The target is a DUF6953 family protein from Pseudomonadota.

Target sequence: MKATASDAAAWMKNFIESNAILYQEVAVGEIIRQFGDHLSTVNSNGNLAISAAVLKVFNTITGNDVVWVRSERMWRKRQPYDSPGRQQP

Starting nanobody (VHH), numbered sequentially along the chain: QVQLQESGGGLVQAGGSLRLSCAASGSISRIVYMGWYRQAPGKEREQVAGIKRSSWRKYADSVKGRFTISRDNDTVYLQMNSLKPEDTAVYYCAARALPRRRFSGLPKYWGQGTQVTVSS

Backbone model:
């Protein structure tokens, strides 16, 4: 049985809960290692990335509690100083 | 930890063909994705084609139907047919590999590049 997008998304959520920070490059590598290549994709720039299906579930199960920090290319828990929305500079 | 060596570049007339090779060495069992990129003078480097360990393939729109990426063991090939002057560039091989140590990301390795020149 192949691992699902939900399996990888749950791992991402749990990683952040345990480690505070999840860098995108770490997530991509671990998702391929633990769950399989089918949960990765290749973006328009030719870079390996997390599949849209995984990110959709991840965004859903973390809601407003997790933010994407664009400058650091990482996810972390929302802080009181964060702007509205998931995207932070 | 992974070394990449390109070969097969050269000068060819428009409409001709070339076959590029990229030989990987080192920790090659950890490679999960390999690709070809190109950079023409004054332009940004762009993806041409890529291949996953699972043999899933992706091509840039500009080369679909003309270029084919394939893999034989530790070597990845780019068959380039119906070449056009706008294909003139330095072609680079790149690979993404899983480090032995967990949670270390997905490092990218580059070859030195091979020149392809398509004359009219």
């Amino acid at each position: 049985m192949k691992a699902t997008a939900s399996d990888a998304a749950a791992w991402m959520k749990n990683f952040i809960e345990s480690n505070a920070i999840l860098y995108q490059e770490v997530a991509v590598g671990e998702i391929i290692r633990q769950f399989g290549d089918h949960l990765s994709t290749v973006n328009s720039n030719g870079n390996l990335a997390i599949s849209a299906a995984v990110l959709k579930v991840f965004n859903t199960i973390t809601g407003n509690d997790v933010v994407w920090v664009r400058s650091e290319r990482m996810w972390r828990k929302r802080q009181p100083y964060d702007s509205p929305g998931r995207q932070q500079p | 930890q992974v070394q990449l060596q390109e070969s097969g570049g050269g000068l060819v007339q428009a409409g001709g063909s070339l076959r590029l090779s990229c030989a990987a060495s080192g920790s090659i069992s950890r490679i999960v994705y390999m690709g070809w990129y190109r950079q023409a003078p004054g332009k940004e480097r762009e993806q041409v084609a890529g291949i996953k360990r699972s043999s899933w393939r992706k091509y840039a729109d500009s080369v679909k139907g003309r270029f084919t990426i394939s893999r034989d063991n530790d070597t990845v090939y780019l068959q380039m047919n119906s070449l056009k002057p706008e294909d003139t560039a330095v072609y680079y091989c790149a690979a993404r590999a899983l480090p032995r140590r967990r949670f270390s990301g997905l490092p990218k390795y580059w070859g030195q590049g091979t020149q392809v020149t398509v004359s009219s």

All structures and binding outcomes here are predicted, and none is measured.

## Mutant 1

In the binder's CDR3, Leu98 goes to Val and Arg102 to Ile. Leu98 rests against target Gly29 and Arg33. Arg102 forms a salt bridge with target Glu30 while lying against the like-charged Arg33.

The mutant ranks far worse than the parent sequence and is dropped. The prediction finds no reliable placement for it, so contacts cannot explain the loss.

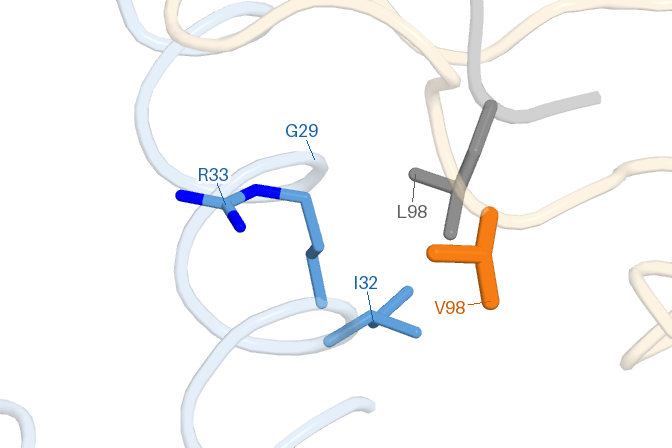
Leu98 to Val near target Gly29, Ile32 and Arg33, with the old side chain gray, the new one orange and target residues blue. Here and below, any dashes link polar atoms that lie close in one sampled model; the text follows the consensus of the predictions, so the two can differ.

## Mutant 2

The edits are Ser54 to Ala, Phe103 to Leu and Leu106 to Tyr. Ser54 hydrogen-bonds to target Asp37, Phe103 touches target Phe15 and Glu30, and Leu106 covers target Gly29 and Leu48.

Together they are predicted to be very damaging. Ala54 loses the hydrogen bond, Leu103 adds target Val26, and Tyr106 meets target Glu25, Val28 and Leu48. The missing hydroxyl at 54, the lost ring at 103 or the bulk at 106 could each outweigh the new contacts.

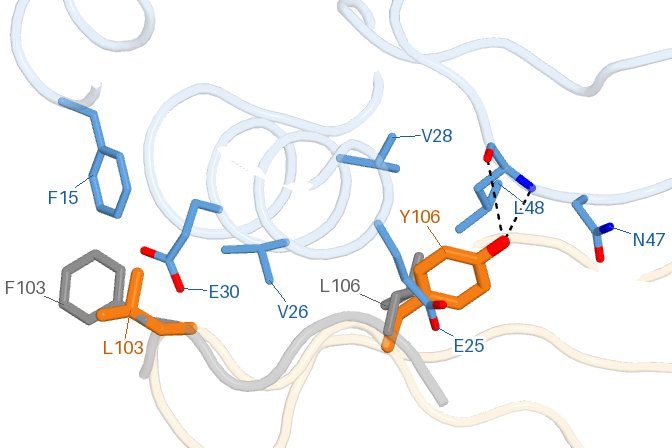
Phe103 to Leu and Leu106 to Tyr, with target Phe15, Glu25, Val26, Val28, Glu30 and Leu48.

## Mutant 3

This mutant combines Arg102 to His, Phe103 to Tyr and Leu106 to Trp. The old residues span target Phe15, Gly29, Glu30, Arg33 and Leu48.

It ranks far worse, and the parent sequence stands. No dependable complex emerges. Tryptophan may be too large for the leucine's site, but its effect is not isolated.

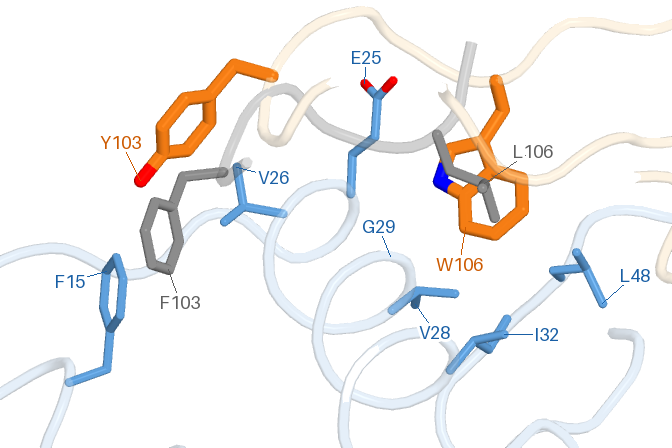
Leu106 to Trp and Phe103 to Tyr, with target Phe15, Val26, Gly29 and Leu48.

## Mutant 4

Lys58 to Asn in CDR2 accompanies Phe103 to Tyr. Lys58 touches target Val42. Phe103 sits against target Phe15 and Glu30, with a backbone hydrogen bond to the latter.

The pair is predicted to be advantageous and enters the parent sequence. Asn58 keeps the Val42 contact, while Tyr103 retains the old interactions and reaches target Trp11. A fuller fit against this aromatic patch may contribute, though either edit could supply the gain.

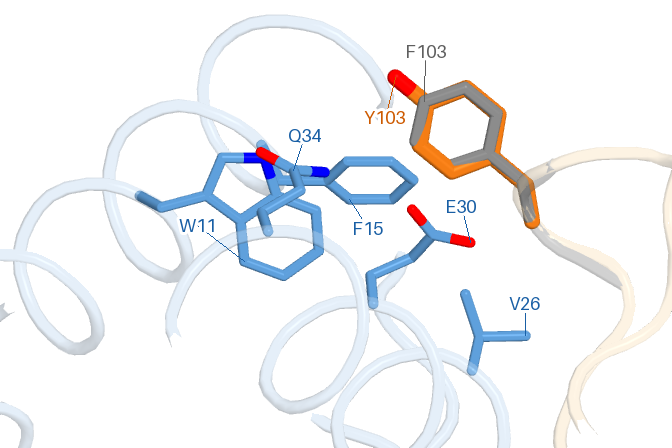
Phe103 to Tyr beside target Trp11, Phe15 and Glu30.

## Mutant 5

CDR3 receives Pro99 to Leu, Arg102 to Tyr and Tyr103 to Phe. The Pro99 backbone hydrogen-bonds to target Arg33, which Arg102 also touches. Tyr103 meets target Trp11, Phe15 and Glu30.

These edits are expected to hurt badly and are discarded. Leu99 keeps the backbone bond and Tyr102 lies on target Glu30 and Arg33, while Phe103 exchanges target Trp11 for Val26. Binder framework residues Tyr37 and Gln47 lose target Gly46, suggesting that the disturbance spreads beyond the loop.

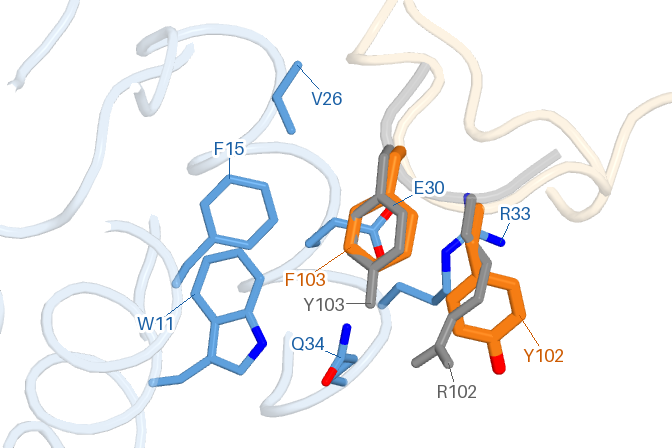
Tyr103 to Phe and Arg102 to Tyr, with target Trp11, Phe15, Val26, Glu30 and Arg33.

## Mutant 6

The edits are Ile28 to Thr, Trp56 to Ser and Arg96 to Leu, one in each CDR. Ile28 has no persistent target contact, Trp56 leans on target Val42, and Arg96 touches target Leu48.

The mutant ranks better and becomes the parent sequence. Neither Thr28 nor Ser56 holds a contact, and Leu96 stays on target Leu48. Binder Tyr37 now nestles against target Gly46, and binder Ser54 adds a backbone hydrogen bond to target Asp37. Shedding bulk or charge may let the nanobody seat more closely.

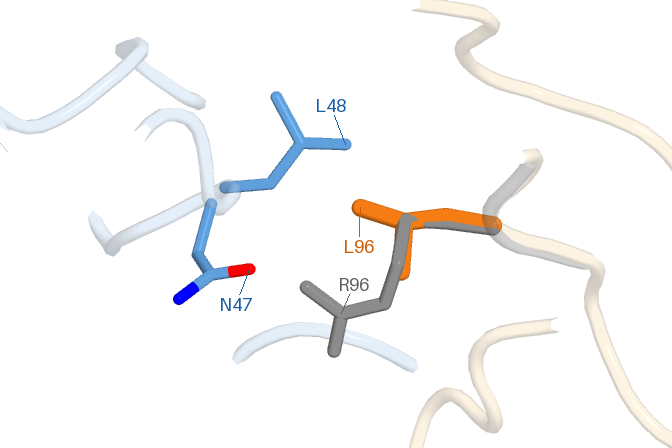
Arg96 to Leu beside target Asn47 and Leu48.

## Mutant 7

Pro99 to Phe is paired with Arg102 to Phe. Both old residues contact target Arg33, and Arg102 makes the salt bridge to target Glu30.

The pair is predicted to be damaging and is not kept. Neither ring finds a stable partner, and binder Tyr103 loses its backbone bond to target Glu30. Large rings here probably interfere with how CDR3 lies along the target helix.

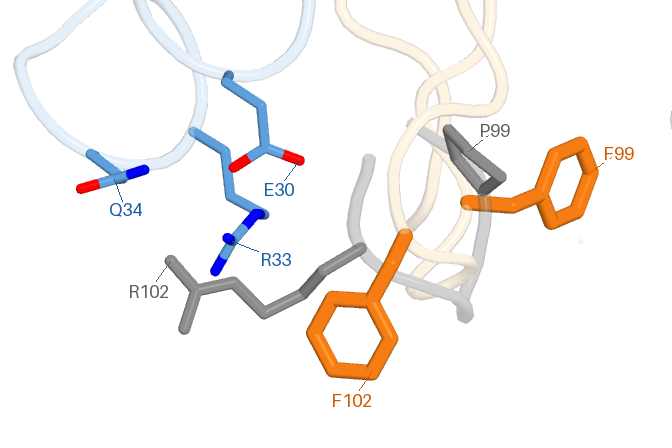
Arg102 to Phe and Pro99 to Phe, with target Glu30, Arg33 and Gln34.

## Mutant 8

Here Arg53 goes to Ile and Tyr103 to Phe. Arg53 only grazes target Asp37, while Tyr103 contacts target Phe15, Val26 and Glu30 in this comparison.

The result ranks worse than the parent sequence. Contacts at both positions are unchanged and do not explain why. A preference for tyrosine at 103 would agree with mutants 4 and 5, but Ile53 may also matter.

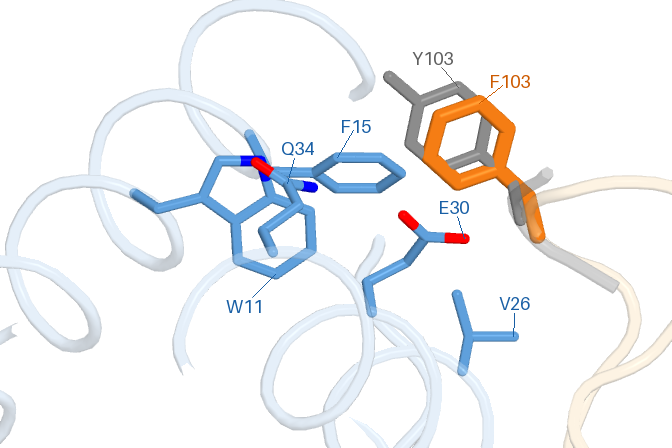
Tyr103 to Phe near target Trp11, Phe15, Val26 and Glu30.

## Mutant 9

The edits are Arg53 to Lys and Leu98 to Val. Arg53 is at the edge of target Asp37, and Leu98 lies over target Gly29 and Arg33.

They are predicted to be tolerated, ranking about level, and the parent sequence is retained. Lys53 remains marginal. Val98 touches target Ile32 and Arg33, and the backbones of binder Arg100 and Arg101 gain hydrogen bonds to that arginine. Valine can evidently fit, so the loss in mutant 1 may reflect Ile102 or the earlier background.

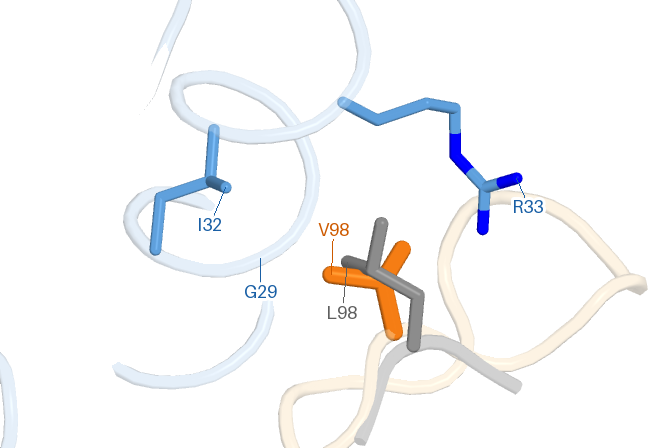
Leu98 to Val with target Gly29, Ile32 and Arg33.

## Mutant 10

This mutant carries Arg57 to Thr, Pro99 to Gly and Arg102 to Pro. Arg57 has no lasting contact, Pro99 bonds through its backbone to target Arg33, and Arg102 pairs with target Glu30.

The ranking hardly moves, and the edits are not adopted. Gly99 preserves the backbone bond, binder Arg101 also bonds to target Arg33, and Pro102 only brushes the helix. The salt bridge appears dispensable, perhaps because repulsion from target Arg33 offsets its benefit.

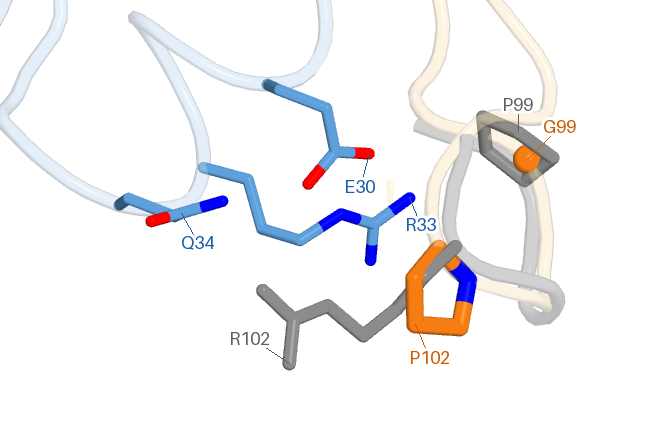
Arg102 to Pro and Pro99 to Gly, with target Glu30, Arg33 and Gln34.

## Mutant 11

The edits are Tyr33 to Ala, Asn58 to Gln and Leu98 to Glu. Binder Tyr33 covers target Val42 and Leu48, Asn58 shares Val42, and Leu98 meets target Gly29 and Arg33.

The combination is expected to hurt greatly and is dropped. It yields no trustworthy binding arrangement. Removing a ring from a hydrophobic patch and putting a charge in the leucine's place are both plausible causes.

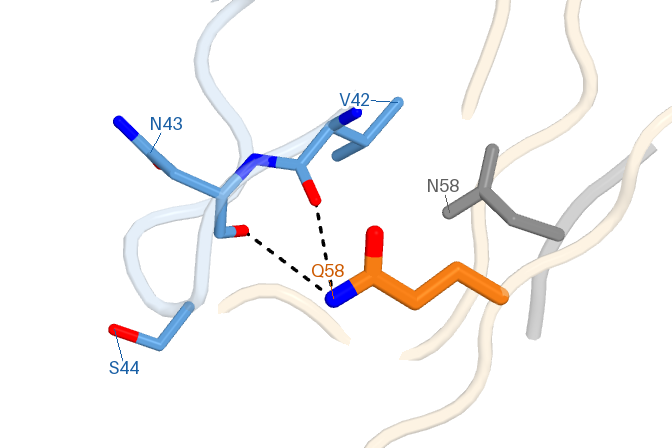
Asn58 to Gln beside target Val42, Asn43 and Ser44.

## Mutant 12

Met34 to Val in CDR1 comes with Leu96 to Ser. Met34 makes no consistent target contact, and Leu96 rests on target Leu48.

These edits are expected to help, and both join the parent sequence. Val34 has no steady partner either, and Ser96 scarcely reaches target Leu48, so contacts do not account for the gain. An effect on the nanobody's own packing or loop shape is possible.

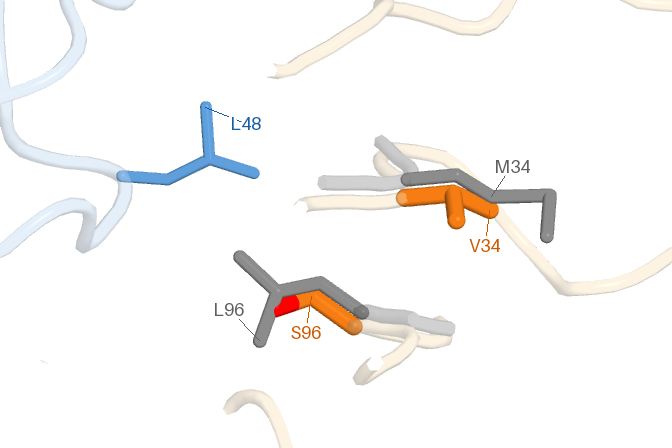
Leu96 to Ser and Met34 to Val, with target Leu48.

## Mutant 13

The binder takes Tyr33 to Met and Tyr103 to Arg. Tyr33 contacts target Val42 and Leu48, and Tyr103 contacts target Trp11, Phe15 and Glu30.

This ranks worse and is set aside. Met33 holds only target Leu48. Arg103 keeps target Phe15 and hydrogen-bonds to target Asn19, but gives up Trp11 and Glu30. Flexible chains seem to cover these surfaces less well than rings.

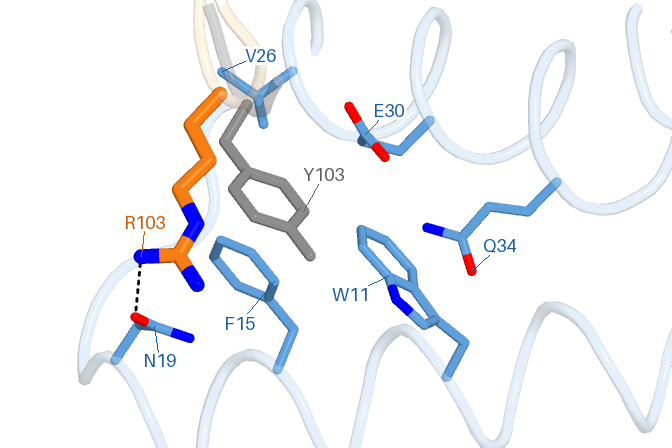
Tyr103 to Arg near target Trp11, Phe15, Asn19 and Glu30.

## Mutant 14

The edits are Leu98 to Arg and Tyr103 to Thr. Leu98 sits on target Gly29 and Arg33, and Tyr103 on the target's aromatic patch and Glu30.

The prediction is strongly damaging, leaving the parent sequence in place. Arg98 touches only target Arg33, Thr103 just skims target Val26, and binder Pro99 loses its backbone bond. Threonine is probably too short for the patch, and Arg98 may add charge repulsion.

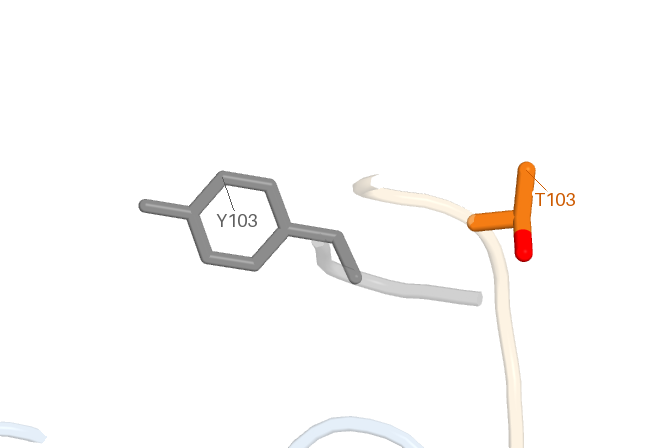
Tyr103 to Thr, with the old binder laid onto the new pose and no target residue near enough to draw.

## Mutant 15

CDR3 receives Ser96 to Tyr, Leu106 to Ile and Lys108 to Gln. Ser96 grazes target Leu48, Leu106 lies against target Gly29 and Leu48, and Lys108 hydrogen-bonds to target Asn47 and the Gly46 backbone.

The mutant ranks far worse and is discarded. Its placement on the target is too uncertain to interpret. Crowding at 96, altered branching at 106 or disrupted hydrogen bonds at 108 could be responsible.

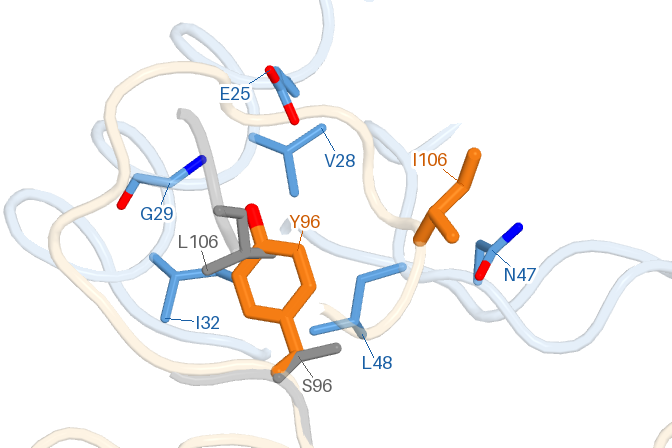
Leu106 to Ile and Ser96 to Tyr, laid onto the earlier design's pose, with target Gly29, Asn47 and Leu48.

## Mutant 16

Ser96 goes to Met and Arg102 to Ala. Ser96 is barely within reach of target Leu48, while Arg102 engages target Glu30 and Arg33.

The pair is predicted to be tolerated without gain, so the parent sequence stays. Met96 contacts target Asn47 and Leu48, and Ala102 largely lets go of the helix. As in mutant 10, the salt bridge looks optional, although methionine could be compensating.

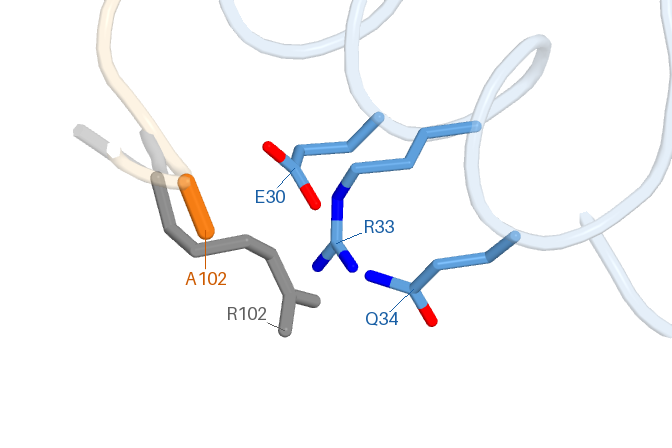
Arg102 to Ala with target Glu30, Arg33 and Gln34.

## Mutant 17

The edits are Ser96 to Asp and Gly105 to Ser. Both old residues make only glancing contact, Ser96 with target Leu48 and Gly105 with target Glu25, Val26 and Gly29.

They are expected to hurt severely and are not kept. The binder shifts, Asp96 presses on target Leu48, and binder Pro99 and Arg102 lose their contacts with target Arg33. A carboxylate may be costly beside leucine, or the loop may need glycine's small size and flexibility.

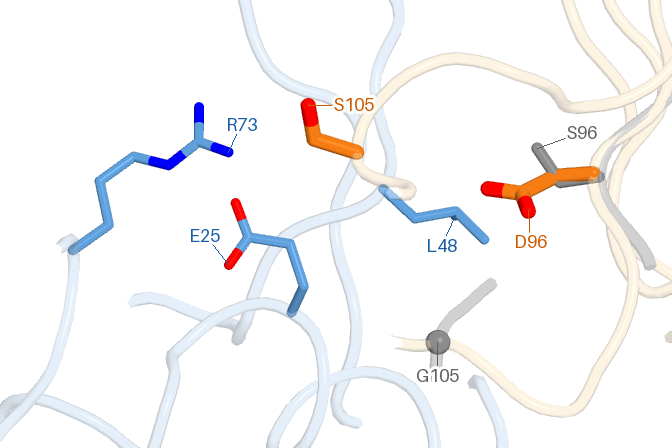
Gly105 to Ser and Ser96 to Asp, with the old binder laid onto the new pose, near target Glu25, Leu48 and Arg73.

## What the predictions favor

Mutant 12 is the best design, ranking far better than the start with a confidently predicted interface. It carries Ile28 to Thr, Met34 to Val, Trp56 to Ser, Lys58 to Asn, Arg96 to Ser and Phe103 to Tyr.

Final sequence: QVQLQESGGGLVQAGGSLRLSCAASGSTSRIVYVGWYRQAPGKEREQVAGIKRSSSRNYADSVKGRFTISRDNDTVYLQMNSLKPEDTAVYYCAASALPRRRYSGLPKYWGQGTQVTVSS

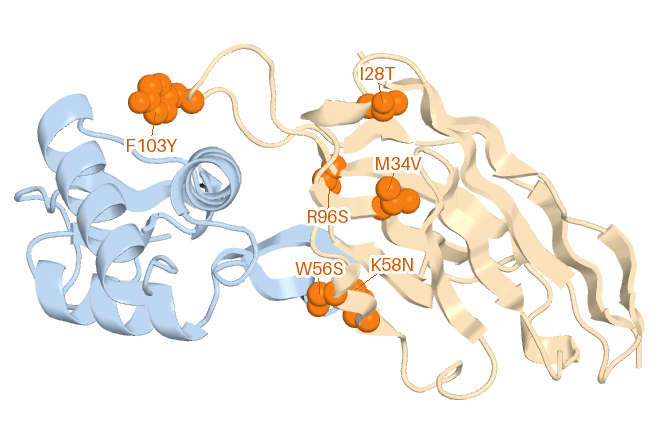
The final complex, with the target pale blue, the binder pale orange and side chains that differ from the start as orange spheres.

Every mutant combines edits, so preferences at single positions are inferences. Along the target's helices, the predictions favor tyrosine at binder position 103 against Trp11, Phe15 and Glu30. They also favor leucine or valine at 98 near target Arg33, and leucine at 106 between target Gly29 and Leu48. Proline or glycine at 99 supports a backbone bond to target Arg33.

On the neighboring strands and loops, the favored design keeps binder Tyr33 over target Val42 and Leu48, with Asn58 alongside. Polar side chains supply hydrogen bonds: Lys52 to target Asp37 and Ser40, Ser54 to target Asp37, Tyr37 to target Gly46, and Lys108 to target Gly46 and Asn47. Binder position 96 does best with an uncharged, nonaromatic residue such as serine or methionine, and 102 accepts arginine, alanine or proline.

The binder changes to avoid are those seen in lower-ranking mutants: loss of the ring at 33 or 103, charge at 98, aspartate or tyrosine at 96, large hydrophobic or aromatic residues at 99 or 102, and replacement of Gly105 or Leu106.